Designing a minibinder against SpoVG

The target is septation protein SpoVG from Heliobacterium, or possibly one domain of it.

Target sequence: MKVTDVTIRKSFEDSDLEAIVSVTFNDYFVVHDIKIIKEQNNYYIEMPKHKRADGQLVNIASPTNPTVMQEITKAIIRAYQENAVSEDSMAKQD

The starting binder has 64 residues: PILEVSADSPPEELKKKAEEVIAEVEKENPGGDADLNDLIAFMQNNLKYAEDRIEELKEAAKNS

The site takes in the target's strand residues Tyr28 to Asp33, its N-terminal Met1, the stretch around His50 and the loop from Ile60 to Thr64. The binder meets it with a short strand and two helices. All structures and effects on binding here are computed predictions, not laboratory measurements. Each mutant is compared with the baseline, the best design so far, and every change is made in the binder.

1. What happens with Ser6Pro and Asp38Leu? The mutant scores below the baseline. In the loop after the binder's strand, proline keeps serine's contact with target His32 and adds target Ile60. In the second helix, leucine removes a negative charge near target Glu71, but only grazes target Val68, which aspartate rested against. Weaker packing there may outweigh the relief from repulsion.

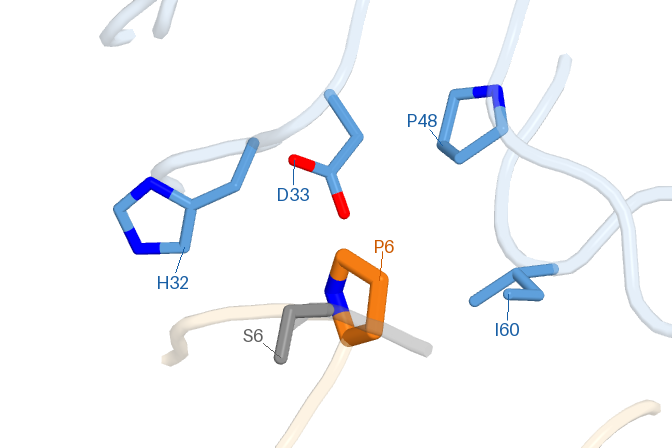
Ser6Pro beside target His32, Asp33, Pro48 and Ile60, with the old side chain gray, the new one orange and target residues blue. These views use one predicted model apiece and draw its polar contacts as dashes; only those that persist from model to model count as bonds in the text.

2. How do Leu39Phe and Asn46Arg fare in the second helix? Together they score below the baseline. Phe39 retains leucine's contacts and also reaches target Phe25, while Arg46 keeps the hydrogen bond to the backbone of target Ile60 but leaves target Phe29. Binder Phe42 loses target Phe25 and Met47, so the larger side chains may be crowding their neighbor.

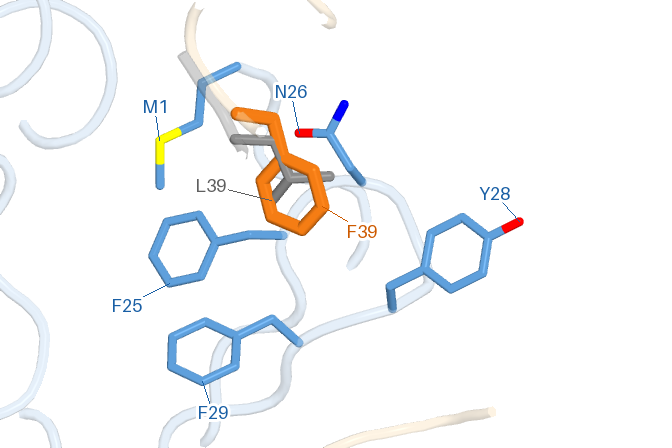
Leu39Phe among target Met1, Phe25, Asn26, Tyr28 and Phe29.

3. What about Pro1Ala, Val5Pro, Leu36Glu and Glu56Asp? This combination scores below the baseline. Binder Val5 forms backbone hydrogen bonds with target Val30 and His32, and these vanish with proline, which has no amide hydrogen to donate. That is a likely cost. Asp56 also trades a hydrogen bond to target His50 for a salt bridge with target Arg52, while binder positions 1 and 36 remain peripheral.

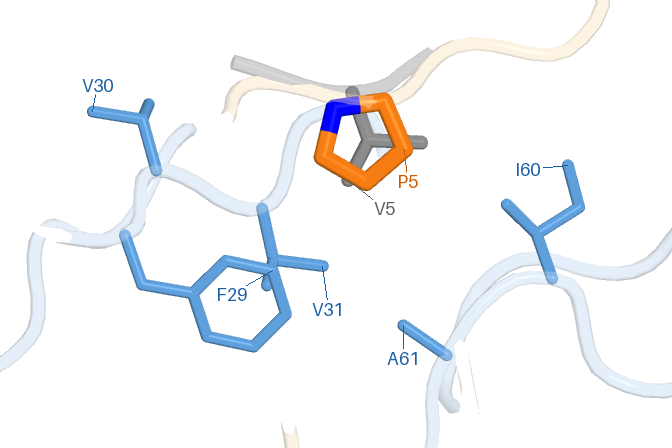
Val5Pro with target Phe29, Val30, Val31, Ile60 and Ala61.

4. Where do Ile2Val and Glu56Leu leave the design? It scores below the baseline. Either side chain at binder position 2 merely brushes the target. Leucine at 56, in the second helix, cannot make glutamate's hydrogen bond to target His50, and binder Asn46 loses its bond to the backbone of target Ile60. These polar losses may explain the drop.

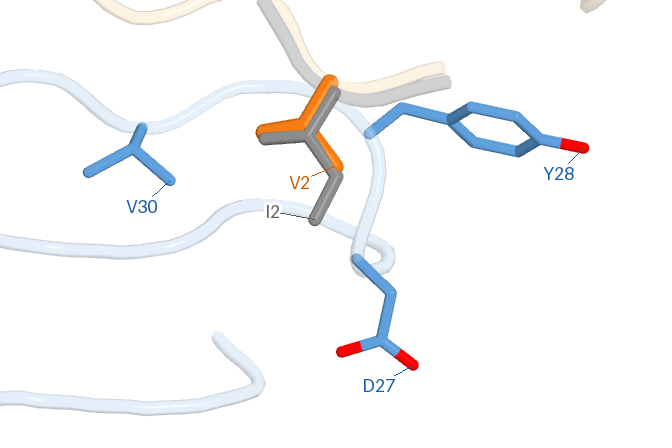
Ile2Val near target Asp27, Tyr28 and Val30.

5. What comes of Val5Leu with Asn46Asp? The pair scores below the baseline. Leu5 preserves the strand pairing and extends its packing to target Ile60 and Ala61. Asp46, however, loses the hydrogen bond to the backbone of target Ile60, plausibly because a carboxylate cannot donate one as asparagine's amide can.

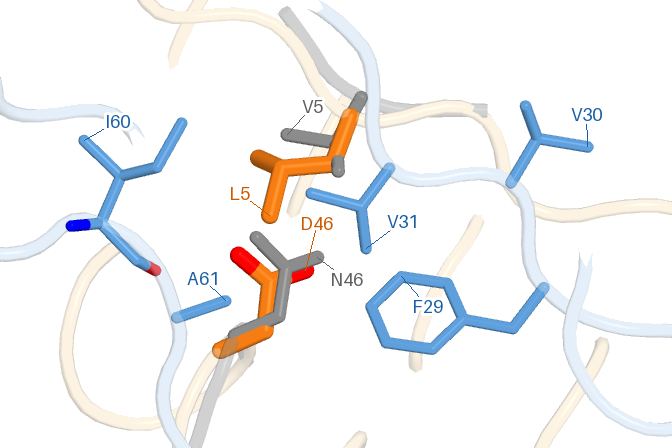
Val5Leu and Asn46Asp with target Phe29, Val30, Val31, Ile60 and Ala61.

6. And Val25Phe with Met43Asn, one in each helix? The baseline scores above this mutant. Phe25 of the binder still lies against target Tyr28, and Asn43 against target Phe29, but binder Leu39 loses both rings. A bulkier residue at one position and a polar one at the other may unsettle this hydrophobic cluster.

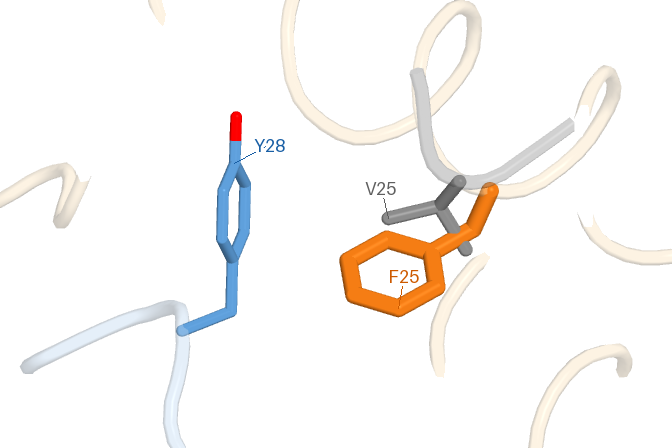
Val25Phe beside target Tyr28.

7. How does the binder respond to Glu4Tyr and Val25Leu? It scores below the baseline. On the strand, tyrosine keeps glutamate's packing against target Val30 but gives up its hydrogen bond to target His32, a possible reason for the decline. Leucine meets target Tyr28 just as valine does.

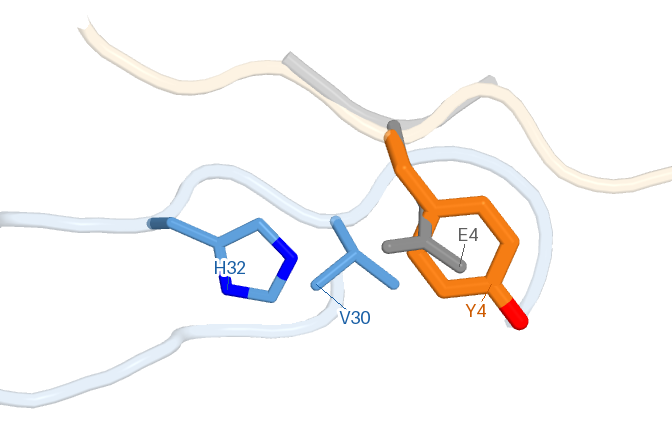
Glu4Tyr with target Val30 and His32.

8. What follows from Val5Phe, Ser6Ala, Asn46Asp and Tyr49Glu? The mutant scores far below the baseline. Its position on the target cannot be predicted reliably, so the new contacts are unknown. The original residues touch target Phe29, Val31, His32, His50 and Ile60, and disturbing the strand and second helix together may be too much.

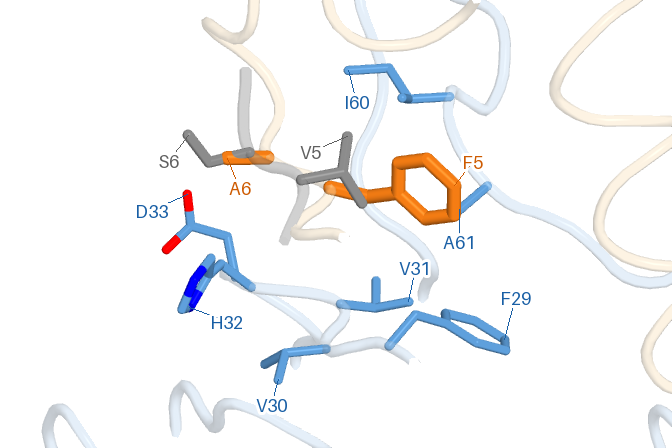
Val5Phe and Ser6Ala with target Phe29 to Asp33, Ile60 and Ala61.

9. What if Val5Tyr is paired with Asn46Tyr? The result scores below the baseline. Tyr5 keeps the backbone pairing but leaves target Phe29 and Val31 for target Pro48 and Ile60. Tyr46 packs against target Ile60 without hydrogen bonding to its backbone. The rings seem to fit less well than the smaller residues they replace.

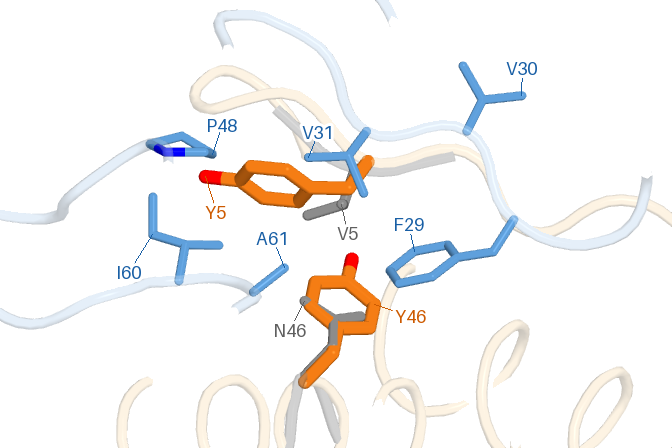
Val5Tyr and Asn46Tyr with target Phe29, Val30, Val31, Pro48, Ile60 and Ala61.

10. What do Ala7Asp and Asn46Ser bring? This mutant scores above the baseline and replaces it. Ala7, in the loop after the strand, hardly reaches the target, whereas aspartate hydrogen bonds to target His50 and packs against target Ile60. Serine's hydroxyl can donate a hydrogen bond, and Ser46 keeps asparagine's link to the Ile60 backbone. Adding one polar anchor while retaining another may be the advantage.

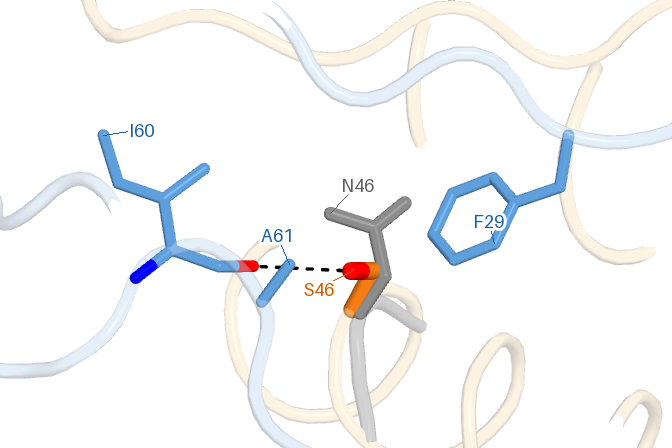
Asn46Ser with target Phe29, Ile60 and Ala61.

11. With those changes carried forward, how do Leu3Val and Phe42His perform? They score far below the baseline, and no dependable binding arrangement emerges. Binder Leu3 pairs with the target's strand and touches its Phe29, while binder Phe42 fills a largely hydrophobic pocket that includes target Met1, Phe25, Phe29 and Pro63. Polar histidine may suit that pocket poorly, though the shorter valine could share the blame.

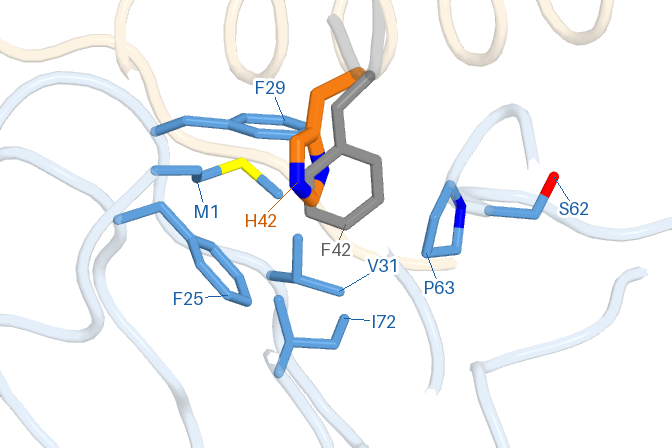
Phe42His, laid onto the baseline's pose, with target Met1, Phe25, Phe29, Val31, Ser62, Pro63 and Ile72.

12. What is the effect of Val5Ile, Ala41Val, Ser46Leu and Glu56Lys? The set scores below the baseline. Ile5 keeps the strand pairing but loses target Ile60, and Val41 has less contact with target Thr64 than alanine does. Leu46 forfeits the hydrogen bond to the target's backbone, while Lys56 abandons target His50 and puts a positive charge near target Arg52. Any of these could contribute.

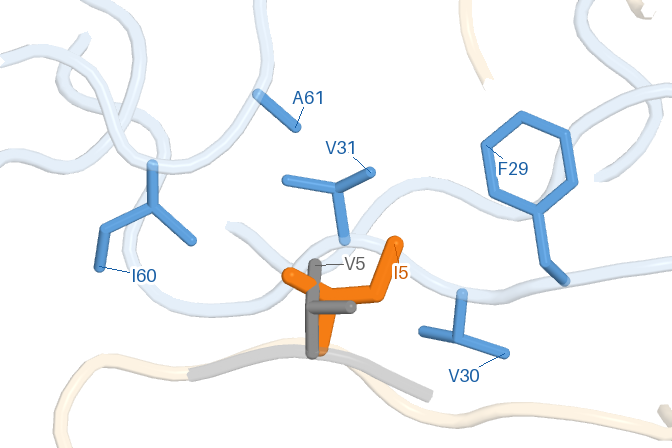
Val5Ile with target Phe29, Val30, Val31, Ile60 and Ala61.

13. How about Leu3Met with Phe42Asp? This mutant scores far below the baseline, with its placement too uncertain to read contacts from. Burying a carboxylate in the hydrophobic pocket that binder Phe42 occupies would be costly. That is a likely explanation, but the strand residue changes too, so neither effect is isolated.

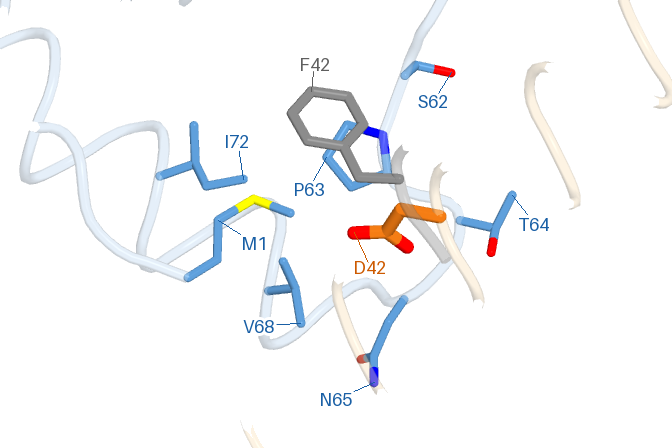
Phe42Asp with target Met1, Ser62, Pro63, Thr64, Asn65, Val68 and Ile72.

14. Where do Asp33Ser, Asp35Glu, Asp38Gln and Phe42Met lead? They score above the baseline, and all are kept. Binder position 33 makes no lasting contact either way. The longer Glu35 gains a salt bridge with target Lys2 and a hydrogen bond to target Asn26. Neutral Gln38 removes the repulsion with target Glu71, stays against target Val68 and hydrogen bonds to the backbone of target Met1. Met42 loses target Val31 and Met47 but keeps the rest of the pocket, suggesting that a flexible hydrophobic side chain can serve there. The credit belongs to the group.

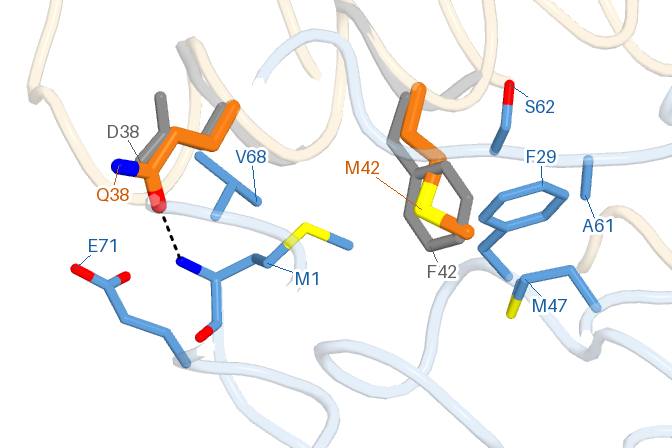
Phe42Met and Asp38Gln with target Met1, Phe29, Met47, Ala61, Ser62, Val68 and Glu71.

15. What do Pro1Gln and Ala60Leu do near the binder's two ends? The mutant scores above the baseline and takes its place. Glutamine, like proline, only skims target Tyr28. Leucine reaches target Ala53 from a position that had no consistent contact, and binder Glu24 now meets target Tyr28. The wider packing may account for the gain.

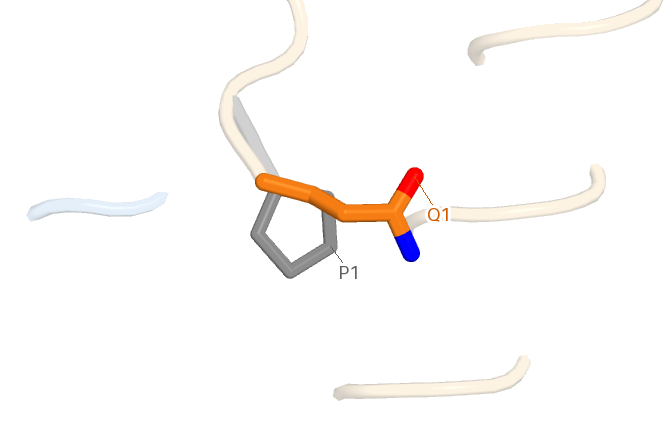
Pro1Gln, with no target residue close enough to be drawn.

16. What results from Glu35Tyr, Asn45Leu, Asp52Glu and Arg53Glu? The mutant scores below the baseline. Binder Glu52 and Glu53 both form salt bridges with target Arg52, and Glu53 hydrogen bonds to target His50. However, Tyr35 loses target Lys2 and Asn26, Leu45 trades a hydrogen bond to the backbone of target Ser62 for packing, and binder Gln38 lets go of the target's Met1 backbone. The new charge pairs apparently do not repay these losses.

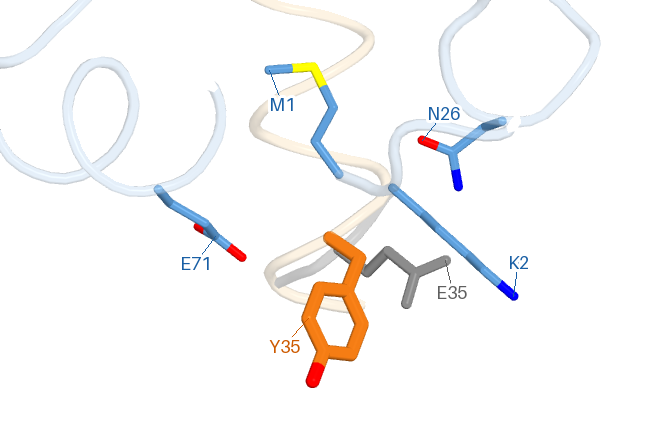
Glu35Tyr with target Met1, Lys2, Asn26 and Glu71.

The best design is mutant 15, which carries Pro1Gln, Ala7Asp, Asp33Ser, Asp35Glu, Asp38Gln, Phe42Met, Asn46Ser and Ala60Leu. It scores far above the starting binder, and its interface is predicted with confidence.

Final sequence: QILEVSDDSPPEELKKKAEEVIAEVEKENPGGSAELNQLIAMMQNSLKYAEDRIEELKELAKNS

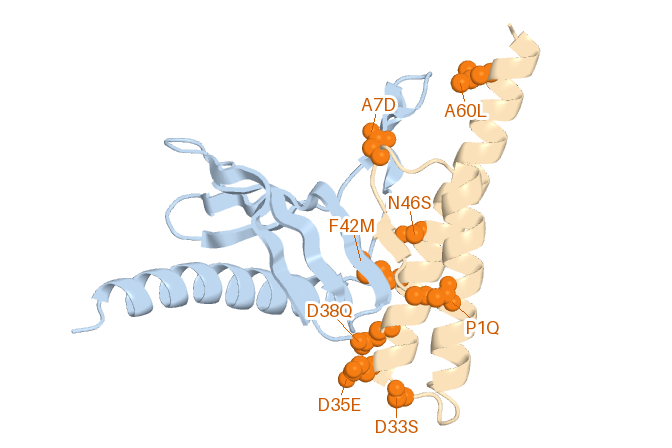
The final complex, with the target pale blue, the binder pale orange and side chains that differ from the start as orange spheres.

What, then, does this target want? Since the changes always come in groups, the answer rests on patterns. The predictions favor a binder strand that pairs with target Tyr28, Val30 and His32, using Leu3, Glu4 and a compact Val5. They favor hydrophobic side chains at binder positions 39, 42 and 43 around target Phe29, with Leu60 reaching target Ala53.

Around that core, they favor hydrogen bond donors at binder positions 38, 45 and 46 for the backbone of target Met1, Ser62 and Ile60, respectively. Acidic side chains suit binder positions 7 and 56, facing target His50, and position 35, facing target Lys2 and Asn26. The choices to avoid appear to be proline or an aromatic ring at binder position 5, a polar or charged residue at 42, bulk at 25 or 46, and a positive charge at 56.